# Shaping a nanobody against an acidic loop of ScaI

The target, the type-2 restriction enzyme ScaI, poses a problem of mixed chemistry. At this site, acidic side chains and exposed loop backbone lie beside prolines and aromatic rings, so a binder must cover nonpolar surface while compensating the polar groups that it strips of water.

Target sequence: MKSPYHELPIEMWVTRTRELIDAHPLDPNEIYEVVLTVWDDIFNSKIGSKPFKIGQDLFPRPQIMAYFLHELIPLEFSSRYPGVWRREETADEKDLVYIPDPNYSIEIKTSSSAKRIFGNRSYTQEAENSKKSKSGYYLAINFQRFSSSQKPRIIGVRFGWIDHFDWIGQATATGQQARLDLASERYKLLNLPLQ

Starting nanobody sequence: QVQLQESGGGLEQPGGSLRLSCATSGVIYELHDMGWYRQAPGKQRELVATFLVDGGTKYADFVEGRFTISRDNAKNTVYLQMNGLRPEDTAVYYCHAVFRASRSSRRGYYWGQGTQVTVSS

Backbone model:
Amino acid sequence: MKSPYHELPIEMWVTRTRELIDAHPLDPNEIYEVVLTVWDDIFNSKIGSKPFKIGQDLFPRPQIMAYFLHELIPLEFSSRYPGVWRREETADEKDLVYIPDPNYSIEIKTSSSAKRIFGNRSYTQEAENSKKSKSGYYLAINFQRFSSSQKPRIIGVRFGWIDHFDWIGQATATGQQARLDLASERYKLLNLPLQ
Amino acid sequence: QVQLQESGGGLEQPGGSLRLSCATSGVIYELHDMGWYRQAPGKQRELVATFLVDGGTKYADFVEGRFTISRDNAKNTVYLQMNGLRPEDTAVYYCHAVFRASRSSRRGYYWGQGTQVTVSS
């Protein structure tokens, strides 16, 4: 599938991204609300019979908080839209699957960075046969970690379309991380709620 | 308020045929997708066939060419022609659509009440 930005000048990218968000079956305001609801649910969860609570008794590392976001967001949508939205079931699928048309499925990226999201170096590659595409709809979430805030918050929620070639690997062959091209991250992911 | 209403279900013998209809009451400003799901007892609801936003169609693998989805845009009606029915096709069949009812509204997710299809000898 050709990029929806194919042959567009950069100044048209924000407009195209808005068109792509508008074409998506999920309301971007609902996406924003779900992210905040899930975050709040993590802190309201009761662990064990005492109970223990995150943010009071437990102060998980960013990877654990990211795991909760990554797992609970698809579960929340699957609960709201049974049979239509579900979480991934195989390694070949995006994190949040739109059953009628997988082209609308969403990859979720979370980071305790203030402004950026990251991926594996493999995100720079076009998908091979039977592997999931790294091009498509992305939900980007930035959150505070406990080491930097006593009351960690969601600090950014962005939605849009990222192409596999928007990911840039590290300069060395041994690097395992990729980041987004700055213009791509700025103009192909828009802050929620939309203006 | 938009409603989807299925009809055409019933009892049929293996190898037989049924034609399901799904009529929409209300205004569709912009259709995203519309199609058919089914749910057998004790199983999860699964996609059978759908129209995509680009006018294309998608069928579940288990359909194996036996079912055909079609539509009449003048009547806002979607059909599922079911041929070569098998006992494993026994389920409640649901119409589903995702669409905006107006230019300014968000897309809604709409289900019909379902129609029973039973295939037994």

Residues are numbered sequentially along each chain, without an antibody numbering scheme. All structures and all shifts in binding described here come from computation, with no experimental confirmation. Each round edits the working design, the best nanobody so far.

## CDR1 and its neighbours in CDR3

Round 1 changes H to Y at position 32 in CDR1, and predicted affinity decreases sharply. The original histidine hydrogen-bonds to the backbone of target A23 and rests against target P25 and Y104. The larger ring may lack room here, although the variant cannot be placed reliably enough to tell.

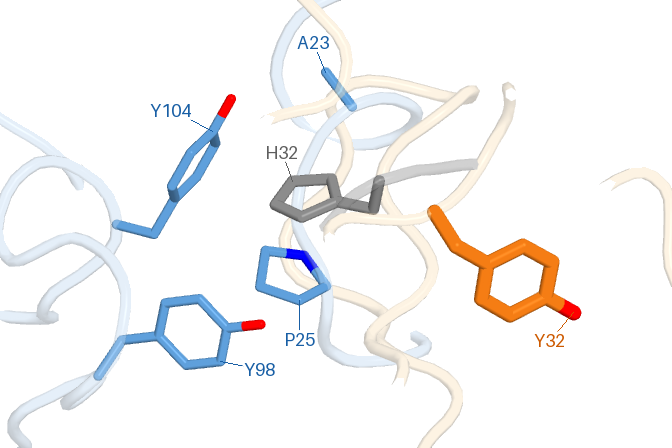
H to Y at position 32, with the old side chain gray, the new one orange, and target A23, P25, Y98 and Y104 blue. Here and below, any dashes link polar atoms that lie close in one sampled model; the discussion ignores those that don't recur across predictions.

Round 2 combines H to V at position 32, D to W at position 33 and R to W at position 107, giving a large decrease in predicted affinity. In the starting design, binder D33 hydrogen-bonds to target Y98, and R107 of CDR3 to the backbone of target D22 and H24. Hydrophobic replacements probably serve these polar partners poorly, but no dependable structure emerges.

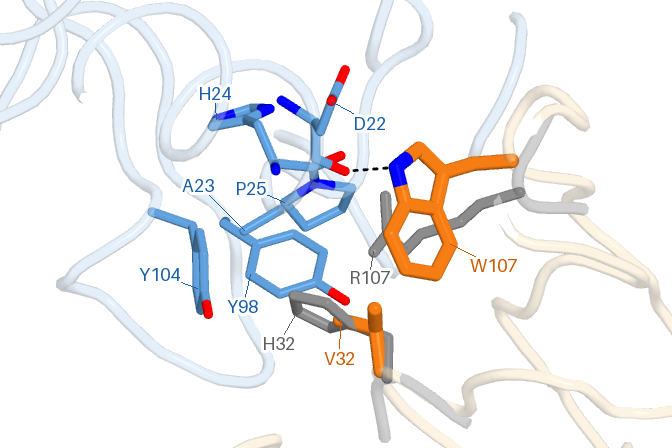
R to W at position 107 and H to V at position 32, near target D22 to P25, Y98 and Y104.

Round 3 changes V to I at position 98 in CDR3, and predicted affinity increases. Valine only grazes target P25 and Y98, whereas isoleucine settles against the Y98 ring, suggesting that its extra carbon fills a small gap. Binder H32 also trades its packing on target P25 and Y104 for packing on A23 and a hydrogen bond to the D22 backbone. The edit joins the working design.

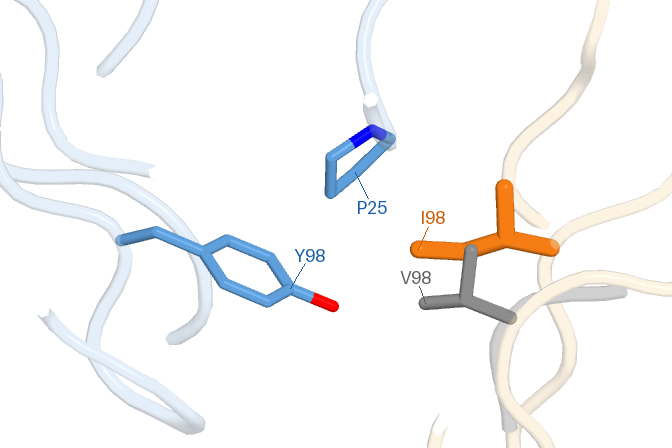
V to I at position 98, beside target P25 and Y98.

## CDR3 along the target loop, with the flanking CDRs

Round 4 brings D to E at position 33, I to L at position 98 and R to Y at position 107. Predicted affinity falls steeply. In the working design, binder R107 hydrogen-bonds to the backbone of target I21, D22, H24 and L26 and forms a salt bridge with D27. Neutral tyrosine is unlikely to reproduce this, though without a trustworthy model the two milder edits cannot be cleared.

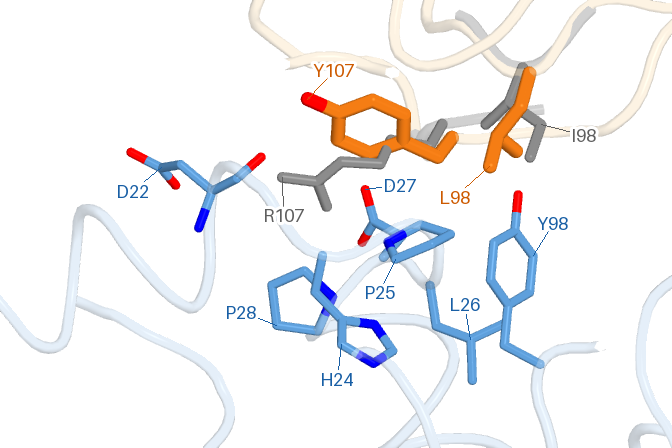
R to Y at position 107 and I to L at position 98, with target D22, H24 to P28 and Y98.

With D to Y at position 33 and R to I at position 107, round 5 shows a large drop in predicted affinity. The nanobody shifts, and its Y33 lies against target V84 and P100, giving up the hydrogen bond to target Y98. Binder I107 touches only target P25. The new nonpolar contacts apparently fail to repay the loss of the polar network.

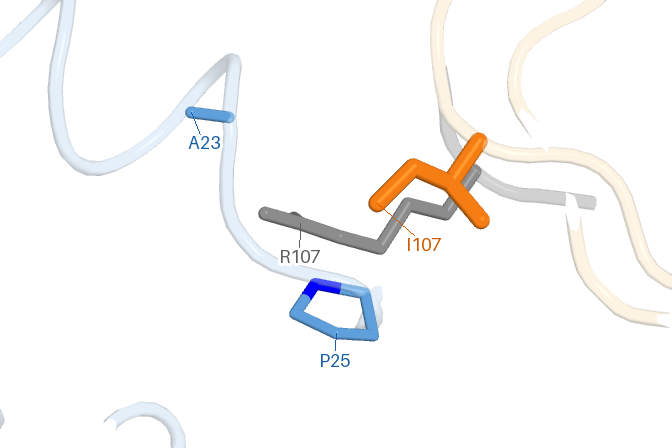
R to I at position 107, beside target A23 and P25.

Round 6 edits H to D at position 96, R to K at position 106 and Y to L at position 109, and predicted affinity decreases greatly. Before the edits, binder H96 skims target V84, and binder R106 pairs with target E33. Binder Y109 nestles among target L26, Y81, V84 and W85, hydrogen-bonding to W85 and the P25 backbone. Leucine lacks both ring and hydroxyl, a plausible cost, but the variant's placement is uncertain.

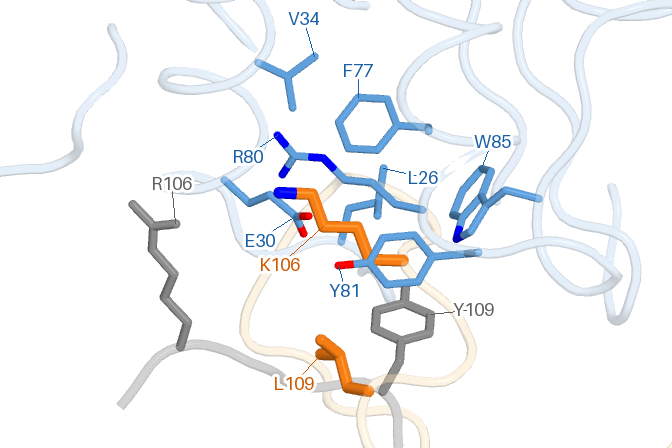
Y to L at position 109 and R to K at position 106, with target residues including L26, E30, Y81 and W85.

Round 7 applies H to Y at position 32 to the design carrying I98. Predicted affinity again decreases sharply. Histidine here contacts target A23 and the D22 backbone, while tyrosine yields no credible complex, so the isoleucine evidently does not help accommodate it.

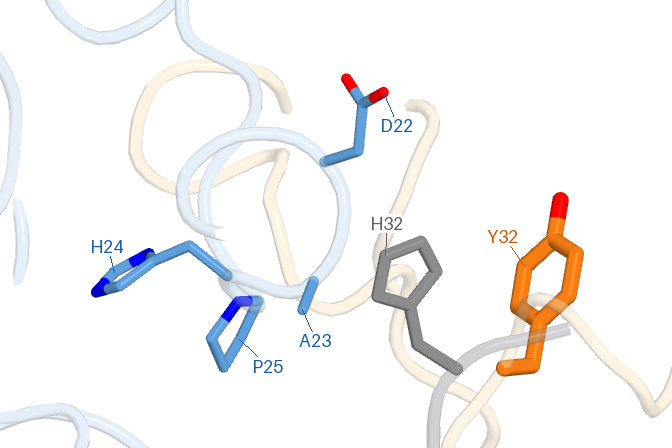
H to Y at position 32, with target D22, A23, H24 and P25.

In round 8, K to N at position 58 in CDR2 leaves predicted affinity about the same. Lysine leans on target P100, and asparagine instead hydrogen-bonds to that residue's backbone. The exchange appears roughly even, and the working design keeps lysine.

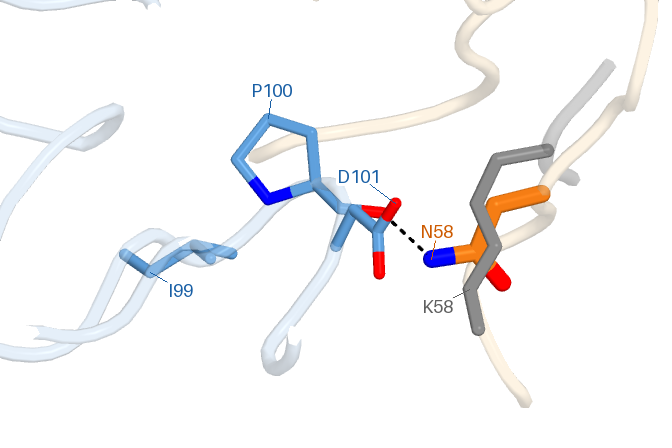
K to N at position 58, beside target I99, P100 and D101.

Round 9 changes R to T at position 107, and predicted affinity decreases heavily. No reliable complex is found, but threonine is uncharged and presumably too short to reach the backbone carbonyls of target I21, D22, H24 and L26. As a lone edit, it shows that a change at this position suffices to undo the modelled interface.

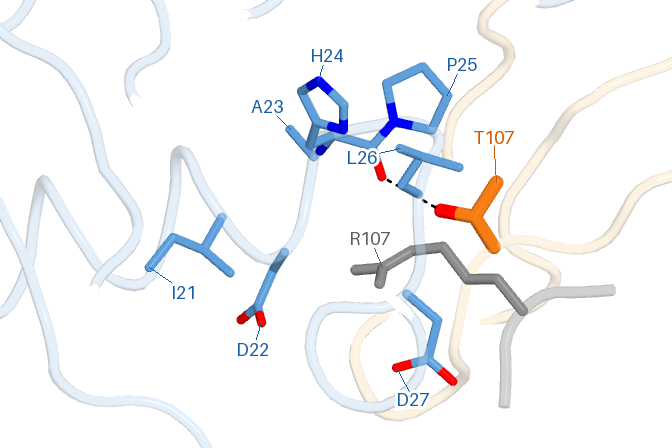
R to T at position 107, against target I21 through D27.

Round 10 joins K to R at position 58, R to P at position 107 and Y to L at position 109. The result is far lower predicted affinity, with no convincing binding geometry. Proline cannot donate hydrogen bonds to the target loop, and leucine cannot keep the tyrosine's bond to target W85. Their separate costs are unknown.

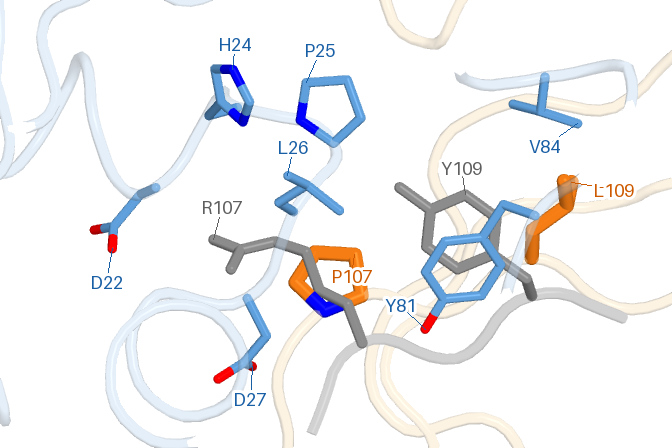
R to P at position 107 and Y to L at position 109, with target D22, H24 to D27, Y81 and V84.

Round 11 pairs H to Y at position 32 with V to G at position 53, and predicted affinity is essentially unchanged. Binder Y32 hydrogen-bonds to the backbone of target D22 and covers A23, H24 and P25, while glycine gives up the valine's contact with target Y104. Comparison with round 7 shows that the glycine makes tyrosine tolerable, perhaps by freeing space. Neither edit is carried forward from this round.

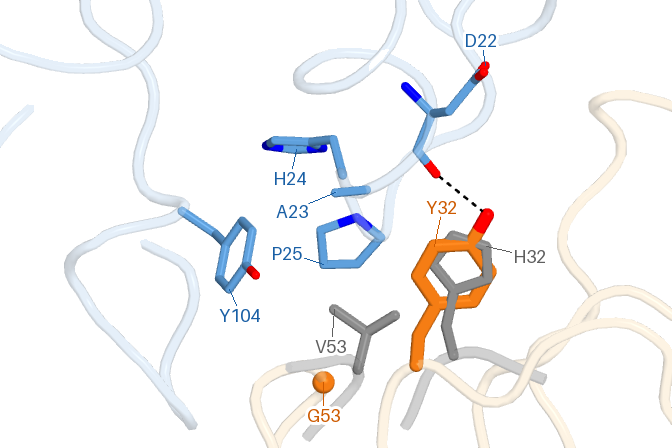
H to Y at position 32 and V to G at position 53, with target D22 to P25 and Y104.

## The middle of CDR3

Round 12 introduces R to P at position 103 and R to K at position 107, and predicted affinity increases. Binder K107 retains hydrogen bonds to the backbone of target I21, D22 and H24, as suits an ammonium group on a long chain. The salt bridge to target D27 passes to binder R100. Position 103 makes no lasting target contact in either form, though proline might stiffen CDR3. Both edits are kept, and their contributions cannot be separated.

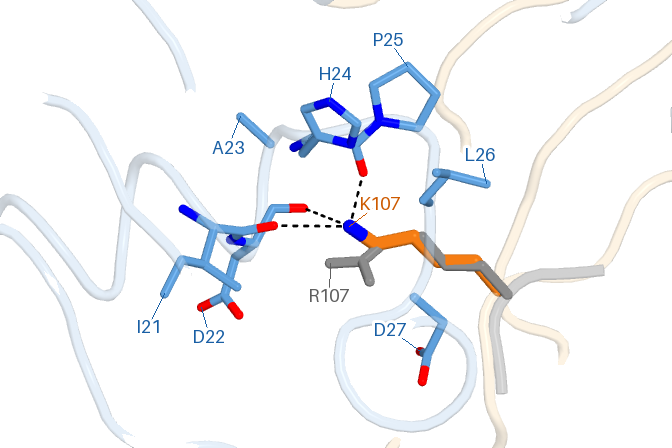
R to K at position 107, against target I21 through D27.

After A to T at position 101 in round 13, predicted affinity holds steady. Neither residue consistently touches the target, which fits the lack of effect, and alanine stays.

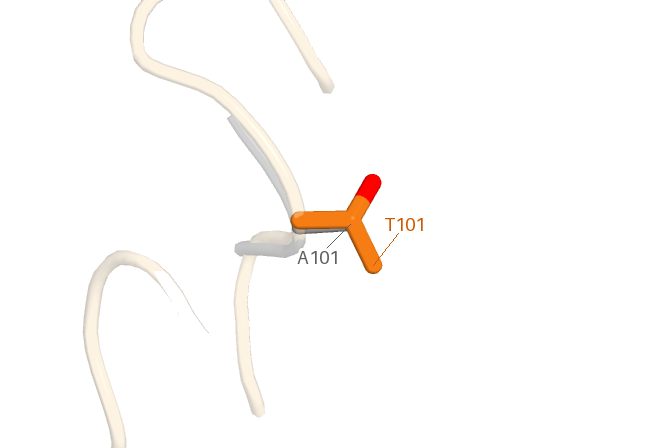
A to T at position 101, with no target residue near enough to draw.

## CDR1 and the surface around target D22

Round 14 combines H to Y at position 32, M to I at position 34 and G to S at position 56. Predicted affinity decreases steeply. The nanobody moves, position 32 loses its contact with target A23, and binder R100 parts from target D27. Positions 34 and 56 have no stable target contact before or after, so the contacts leave their role unexplained.

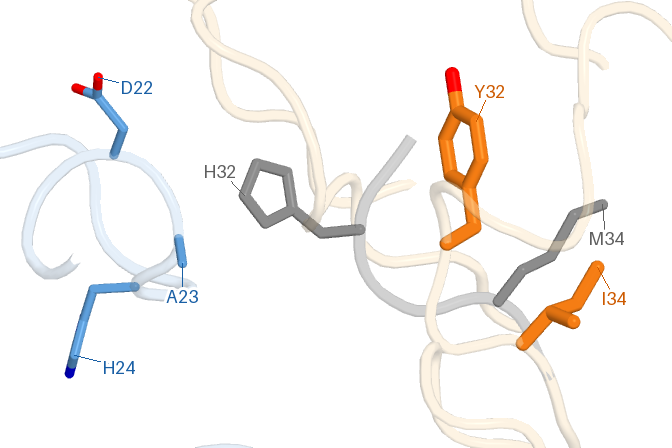
H to Y at position 32 and M to I at position 34, near target D22, A23 and H24.

Round 15 combines E to R at position 30, H to Y at position 32 and D to A at position 33. Predicted affinity increases. Binder R30 forms a salt bridge with target D22, which the like-charged glutamate scarcely reaches. Binder Y32 hydrogen-bonds to the D22 backbone and spreads over target A23, H24 and P25. Alanine forfeits the hydrogen bond to target Y98 but may make room for the tyrosine. Binder R100 also pairs with target D22, and all three edits enter the working design as a set.

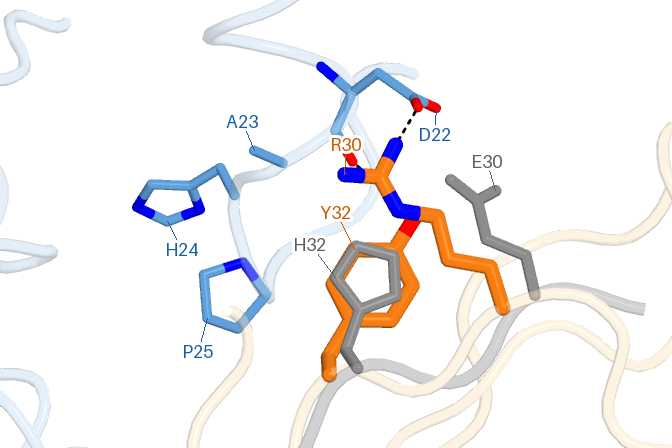
H to Y at position 32 and E to R at position 30, with target D22, A23, H24 and P25.

Round 16 makes R to L at position 30 and K to R at position 107, with little change in predicted affinity. Target D22 loses its salt bridges to binder positions 30 and 100, while binder R107 gains one with target D27. These changes may offset each other, and the edits are not retained.

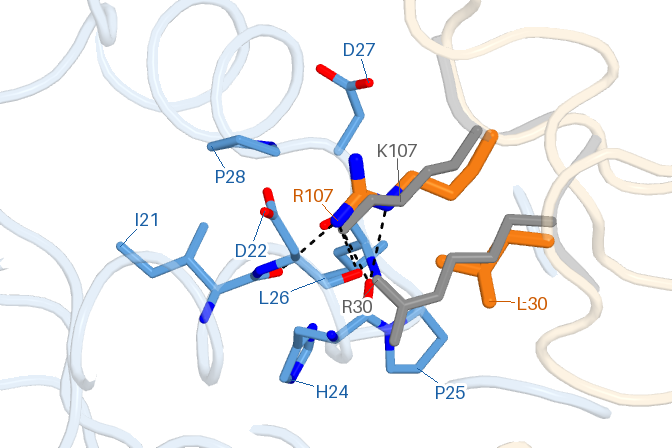
K to R at position 107 and R to L at position 30, with target I21, D22 and H24 to P28.

## The interface as a whole

The best design is that of round 15, with far higher predicted affinity than the start and a confidently modelled interface. Its new residues are R30, Y32, A33, I98, P103 and K107.

Final sequence: QVQLQESGGGLEQPGGSLRLSCATSGVIYRLYAMGWYRQAPGKQRELVATFLVDGGTKYADFVEGRFTISRDNAKNTVYLQMNGLRPEDTAVYYCHAIFRASPSSRKGYYWGQGTQVTVSS

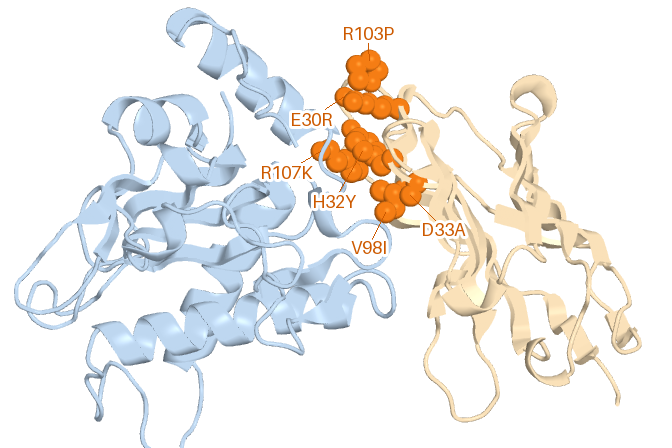
The final complex, with the target pale blue, the binder pale orange and side chains that differ from the start as orange spheres.

Above all, the predictions favor a long, positive hydrogen-bond donor, lysine or arginine, at binder position 107, facing the target backbone from I21 to L26. They favor isoleucine over valine at position 98, against target Y98. Binder Y109 suits the patch around target Y81 and W85, although it is only ever replaced alongside other edits. Binder R30, R100 and R106 complement the target's acidic residues, while framework Y37, L47 and W111 and CDR2 L52 and V53 cover target V84, P100 and Y104.

Tyrosine at binder position 32 is accepted only when a neighbour shrinks, as with A33 or G53. The predictions argue against adding it without such a change, against placing an uncharged residue at position 107, and against trading the polar contacts along the target loop for hydrophobic bulk.